Single substitutions in a minibinder against a Bacteroidota protein

The target was the large polyvalent protein associated domain-containing protein from Bacteroidota.

Target sequence: MGAYTIMSNIARQRLIKEVQDEFTRTYPYLKIDFTKGKDQGRMTRSATPSDIAPSEPGDEARDLAQKLLWDELGLRDNMKINEVEVLLQYQFGLPAQVLRKSGNLWMETRMTQHWTLREQNEHGYEIDQGFR

Starting minibinder: DEKEEIAIEFKKRMNKYFRIIKDFAKEKKVSVKDVLEDSAYVFPFLFMKFPKKIRRVSPDEEEAKELIEKVKEGTEESIKDFLD

Structure prediction before any mutation:
Amino acid sequence: MGAYTIMSNIARQRLIKEVQDEFTRTYPYLKIDFTKGKDQGRMTRSATPSDIAPSEPGDEARDLAQKLLWDELGLRDNMKINEVEVLLQYQFGLPAQVLRKSGNLWMETRMTQHWTLREQNEHGYEIDQGFR
Amino acid sequence: DEKEEIAIEFKKRMNKYFRIIKDFAKEKKVSVKDVLEDSAYVFPFLFMKFPKKIRRVSPDEEEAKELIEKVKEGTEESIKDFLD
């Protein structure tokens, strides 16, 4: 039983949040959703009492963690949505999907799985301009 | 052969992350130990590909489990040595 196993629930929630935040910071009209396979409301909102860690990381440690995670993911603008979703499922062991912002809503990219991250993000931008 | 390539890749990746952490701590003028300990939760993610690679090249599941556990223990020891 190594540190890897002990950190799984609380660390996983932190990893998911940090990756989601950095992804949408990079692609403002896209976001990563991991809710398909489980009751993600509990998983994304809070840890169970048995999973609570004694302390949260400081700002510098969180910044470092995001830098390391983003480097490891290696996402590129020309990767297709389906490739990104497969990569995320491979890396996190959870079903993943990329949502695109359509006005005030986040929509599935089911029909545009062959689009690149750049193309999908630009489409979200274009839709946003149409709503303004 | 393929196992040796995995071990080399693991060492390269570990050294890469230690260098990034050392440079980050120097730039931010913070303790390497403190920032690494507080960010240690990312390490399983950074190395999660290796258990799958090990299983692919191992002759049976028992050997794969043993090697994966040794990698996890070696990661923890490498972190402790780096902090010294």

Every structure here was computed, and every statement about binding was inferred from those models, with nothing measured.

Round 1. E69N, in the binder's third helix, left predicted binding about the same. Neither glutamate nor asparagine held a steady contact with the target, which may be why the charge mattered little. The binder's nearby K72 lost contact with target Y4, and the starting design remained the parent sequence.

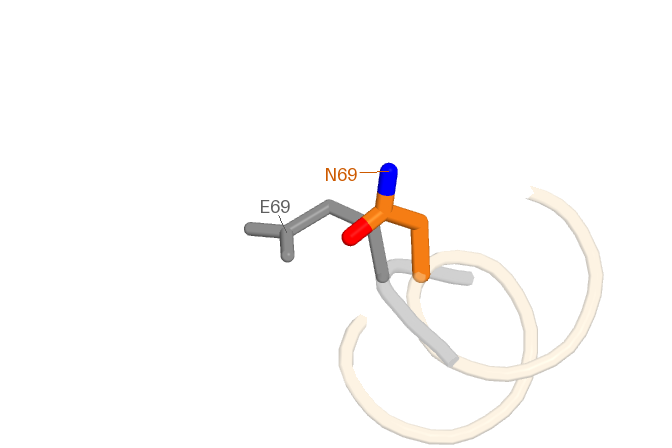
E69N, with the old side chain in gray overlaid on the new pose in orange; target residues, blue in these close-ups, are too distant to appear. These views use one predicted model apiece and draw its polar contacts as dashes; a bond that most other predictions lack is treated as absent in the text.

Round 2. V42A, in the second helix, was expected to hurt. The valine had rested against target L15, A65 and L69, and with alanine the complex could not be modelled confidently. The shorter side chain probably left this hydrophobic patch underfilled.

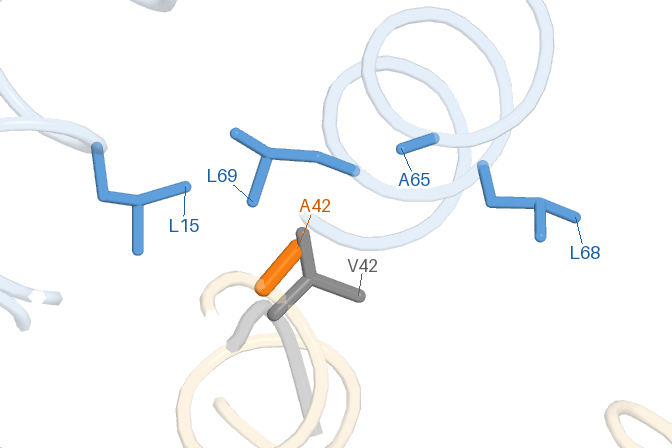
V42A beside target L15, A65, L68 and L69.

Round 3. With K16M, in the first helix, predicted binding was weaker. The lysine had formed a salt bridge with target D71, and the variant found no reliable placement. Methionine has a similar reach but no charge, so the missing ion pair was a likely cause.

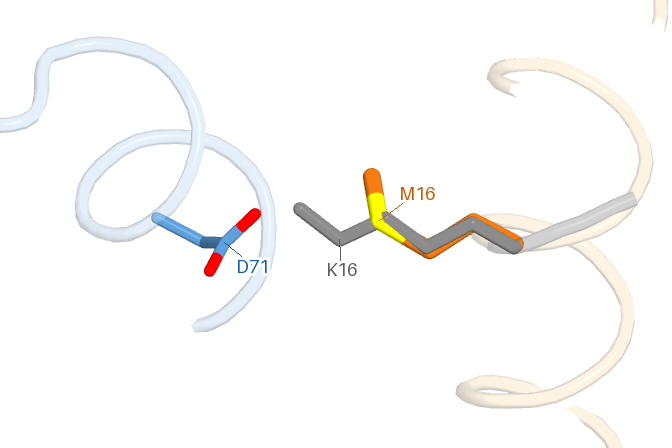
K16M overlaid on the parent's pose, with target D71.

Round 4. Y17Q, next along that helix, was expected to reduce affinity. The tyrosine had lain against target L68 while hydrogen bonding to E72. Glutamine can also donate a hydrogen bond, yet its pose was uncertain, suggesting that the ring's reach and nonpolar surface mattered.

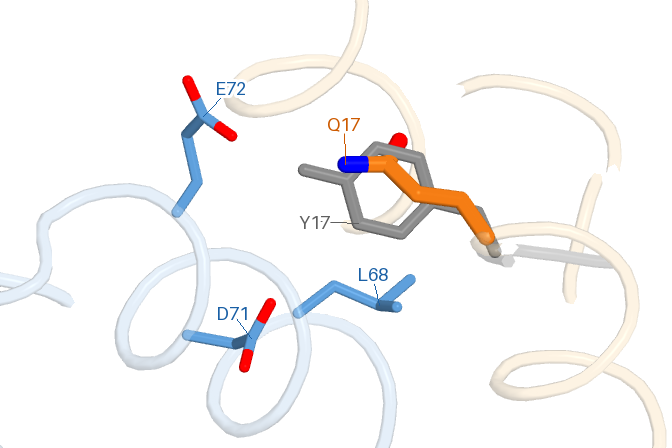
Y17Q overlaid on the parent's pose, with target L68, D71 and E72.

Round 5. The A40N variant was expected to be a weaker binder. This second-helix alanine had no lasting contact with the target, and asparagine gave no dependable model of the complex. The contacts did not explain the result.

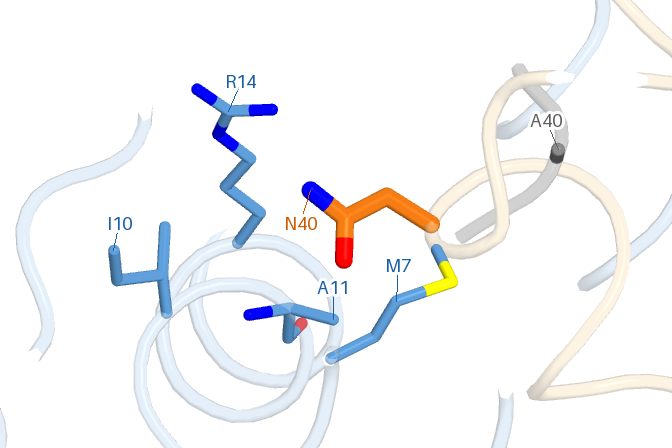
A40N overlaid on the parent's pose, near target M7, I10, A11 and R14.

Round 6. F24Y, in the first helix, was expected to hurt. The phenylalanine had sat against target E60, D63, L64 and K67. Tyrosine adds only a hydroxyl, but the docking became uncertain, perhaps because that group lacked room or a suitable partner.

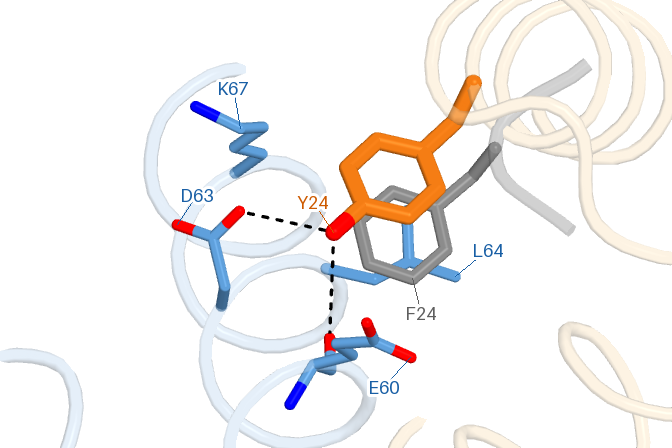
F24Y beside target E60, D63, L64 and K67.

Round 7. Predicted binding was weaker with E76M, in the third helix. The glutamate had only grazed target G2 and A3, and methionine left the binding mode unresolved. Such light contact offered no clear explanation, although an acid may be favored near the start of a target helix.

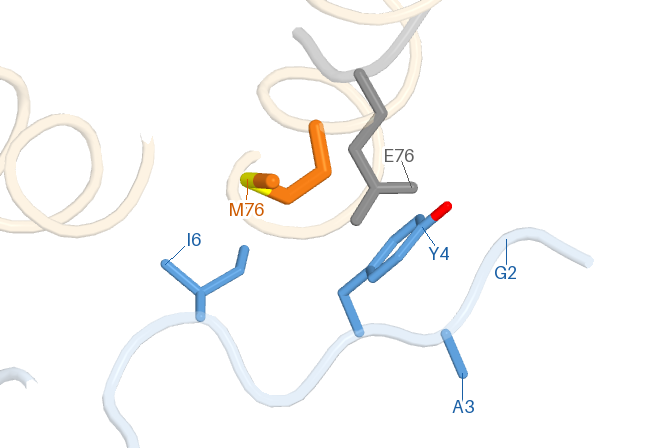
E76M near target G2, A3, Y4 and I6.

Round 8. P44T, in the second helix, was expected to enhance affinity greatly. Proline had touched target Y4, whereas threonine met A11 and the binder shifted its pose. The binder's I20 gained contact with target L64, F24 reached A61, and K28 formed a salt bridge with E60. In exchange, binder I21, F24 and V30 let go of target L64, D63 and E60, respectively. Proline lacks the backbone NH that helices use for hydrogen bonding, so replacing it may have let this helix settle into a better fit. The variant became the parent sequence.

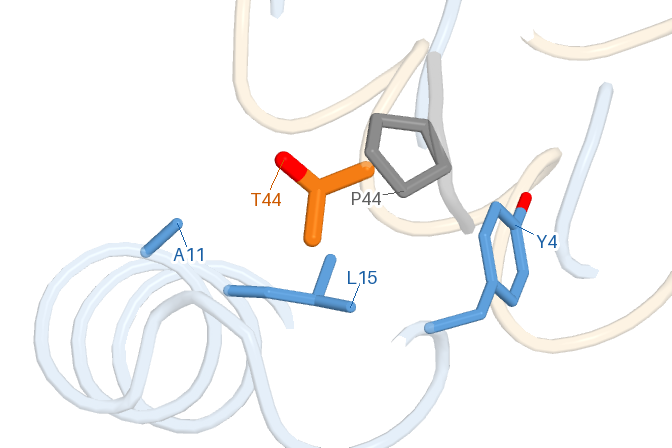
P44T with target Y4, A11 and L15.

Round 9. K52H, further along the second helix, made little difference to predicted binding. Lysine had hydrogen bonded to the backbone of target Y90 and Q91, while histidine only brushed those residues and G93. Elsewhere, the binder's R13 gained a salt bridge with target D71. The lysine's bonds appeared dispensable, and the parent sequence stood.

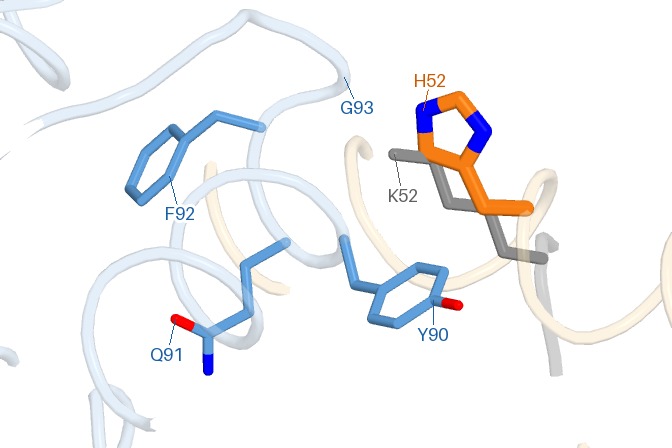
K52H beside target Y90, Q91, F92 and G93.

Round 10. S39Y, also in the second helix, was expected to reduce affinity. Serine had lightly touched target A65 and L68, and tyrosine pressed against both, as well as L64. The binder's V42 gained contact with target A65, but the K16 salt bridge to target D71 disappeared, as did the contacts of binder D38 with A61 and binder K49 with E72. The bulky ring may have gained its own packing by displacing other parts of the interface.

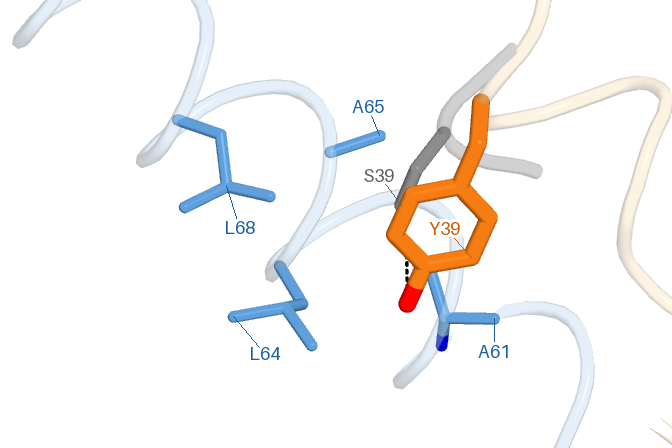
S39Y with target A61, L64, A65 and L68.

Round 11. Predicted binding held about level with K52E. Glutamate could not donate the lysine's hydrogen bonds to the backbone of target Y90 and Q91, and merely skimmed Y90. The binder's I20 also lost contact with target L64. With both histidine and a reversed charge tolerated, position 52 seemed to contribute little. The parent sequence was retained.

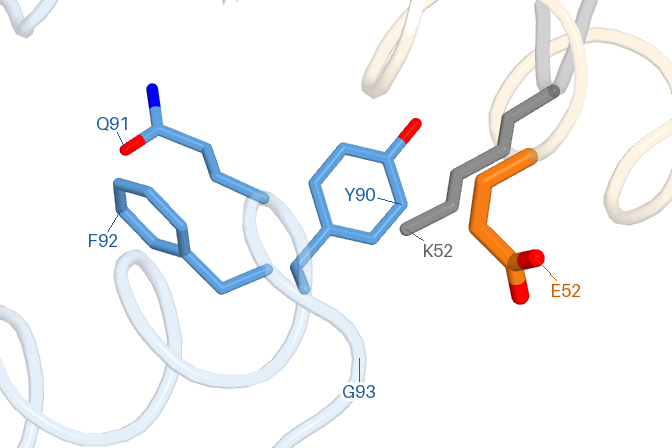
K52E beside target Y90, Q91, F92 and G93.

Round 12. Y41M, in the second helix, was expected neither to help nor to hurt. Tyrosine had spread across target R14, L15, E18, A65 and L69, whereas methionine kept only R14 and L15. Binder Y17 and V42 made new contacts with target E72, and S39 with A65, while binder I20 lost L64 and K52 lost its backbone hydrogen bonds. The ring's broad footprint was apparently replaceable, but the substitution was not kept.

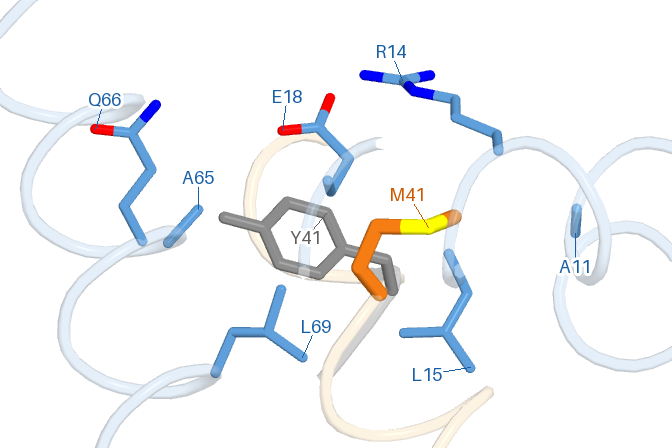
Y41M among target A11, R14, L15, E18, A65, Q66 and L69.

Round 13. The F45D variant was expected to be a far weaker binder. This second-helix phenylalanine had occupied a largely hydrophobic pocket formed by target L15, L69, E72, L73, Q91 and F92. No convincing complex emerged with aspartate, which would probably leave the pocket underfilled and bury a negative charge close to E72.

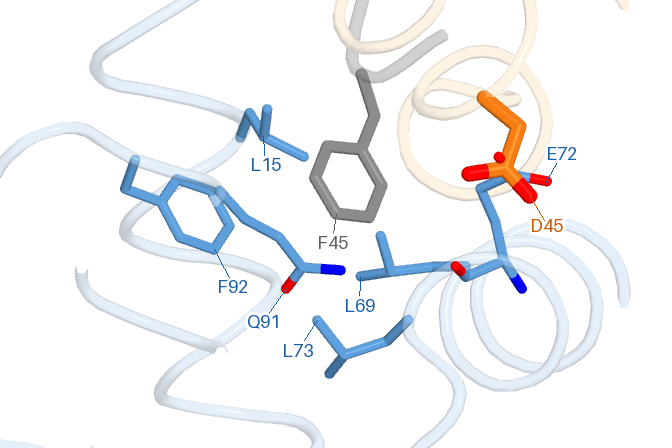
F45D overlaid on the parent's pose, with target L15, L69, E72, L73, Q91 and F92.

Round 14. F45W was expected to hurt severely. Tryptophan preserved the aromatic character of the phenylalanine in that same pocket, yet the binder could not be placed with confidence. The larger ring system was probably more than the space could hold.

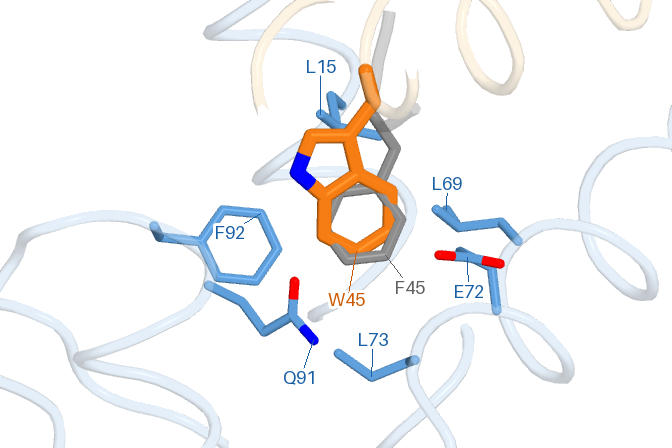
F45W with target L15, L69, E72, L73, Q91 and F92.

Round 15. F45L left predicted affinity roughly unchanged. Leucine kept the phenylalanine's contacts with target L15, L69, E72, L73 and F92, giving up only Q91. Other contacts rearranged, with the binder's R13 pairing with target D71 and its D38 moving from target A61 to P57, among others. Taken together, the variants suggested that the pocket needed a hydrophobic side chain of moderate size, aromatic or not. The parent sequence kept its phenylalanine.

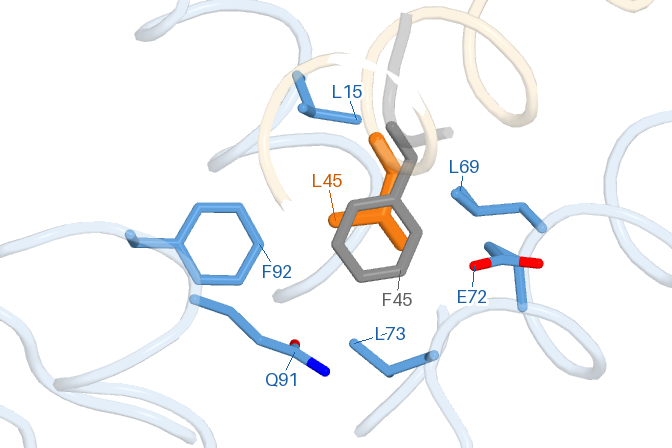
F45L with target L15, L69, E72, L73, Q91 and F92.

Round 16. E37D, in the second helix, was expected to help. Neither acid made a steady contact with the target, though the binder's R13, over in the first helix, gained a salt bridge with target D71. That bridge had also appeared with K52H and F45L without a predicted benefit, so the contacts left the gain unexplained. E37D joined P44T in the parent sequence.

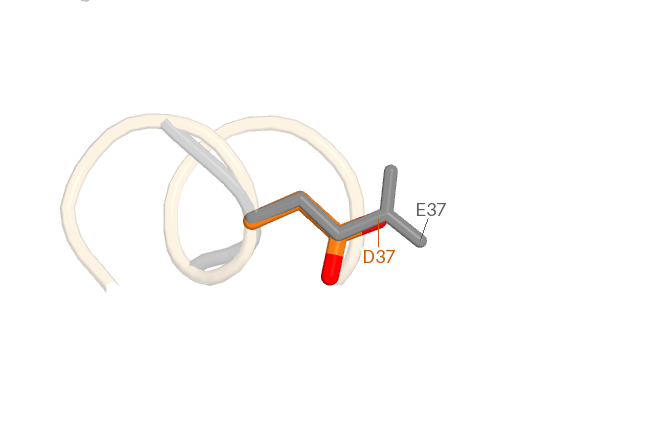
E37D, with no target residue close enough to be drawn.

Round 17. With Y41S, predicted binding was stronger. Serine gave up the tyrosine's packing against target R14, A65 and L69, kept L15, and formed a hydrogen bond with E18. The binder's D37 and D38 gained backbone hydrogen bonds with target R14, and its V42 reached E72. Since methionine had been neutral on the previous parent sequence, removing the ring alone was probably insufficient. A small polar side chain may have both satisfied E18 and allowed this stretch to approach R14. The substitution was kept.

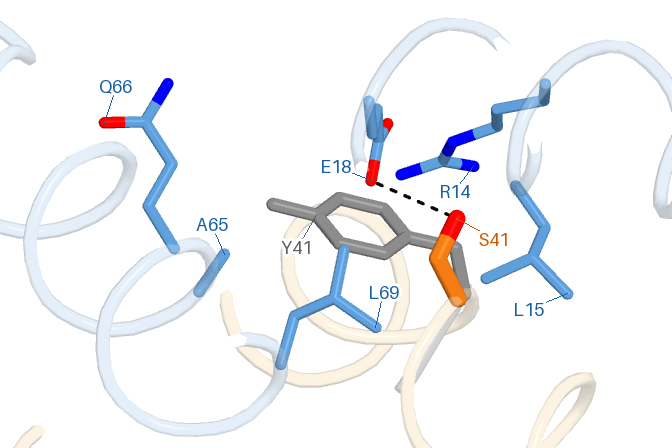
Y41S among target R14, L15, E18, A65, Q66 and L69.

The best design overall carried P44T, E37D and Y41S. Its interface was modelled with confidence, and it was expected to be a far stronger binder than the starting design.

Final minibinder: DEKEEIAIEFKKRMNKYFRIIKDFAKEKKVSVKDVLDDSASVFTFLFMKFPKKIRRVSPDEEEAKELIEKVKEGTEESIKDFLD

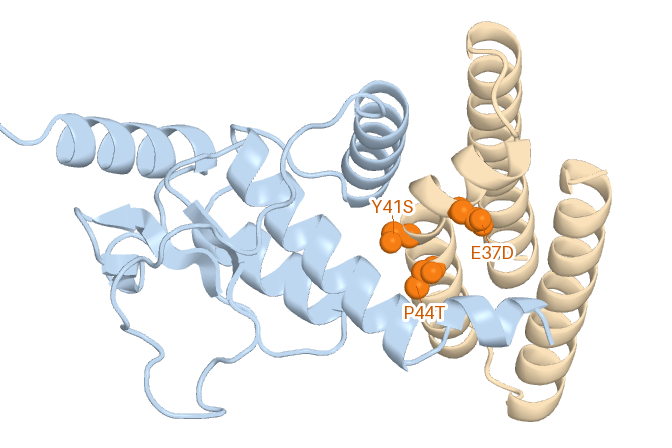
The final complex, with the target in pale blue, the binder in pale orange and the substituted side chains as orange spheres.

For this target, the predictions favored a hydrophobic center on the binder's second helix. Position 45 needed phenylalanine or leucine in the pocket lined by target L15, L69, L73 and F92, and position 42 preferred valine to alanine. Threonine at 44 gave the largest predicted gain, and in the final model it lay against target I6, A11 and L15 and hydrogen bonded to the backbone of I6. Beside this center, the models preferred serine at 41, facing target E18, and, for unclear reasons, aspartate at 37.

On the first helix, they favored the rings of Y17 and F24 against target L68 and L64, respectively, and the positive charge of K16 opposite target D71. The binder's R13, K28 and K49 also paired with target acids in the final model, though their roles were never tested. Binder positions 52 and 69 tolerated the substitutions tried.

The predictions argued against aspartate or tryptophan at binder position 45, proline at 44, a bulky ring at 39 and an added hydroxyl at 24. They also disfavored asparagine at 40 and methionine at 76, so a position with little initial contact was not necessarily free to change.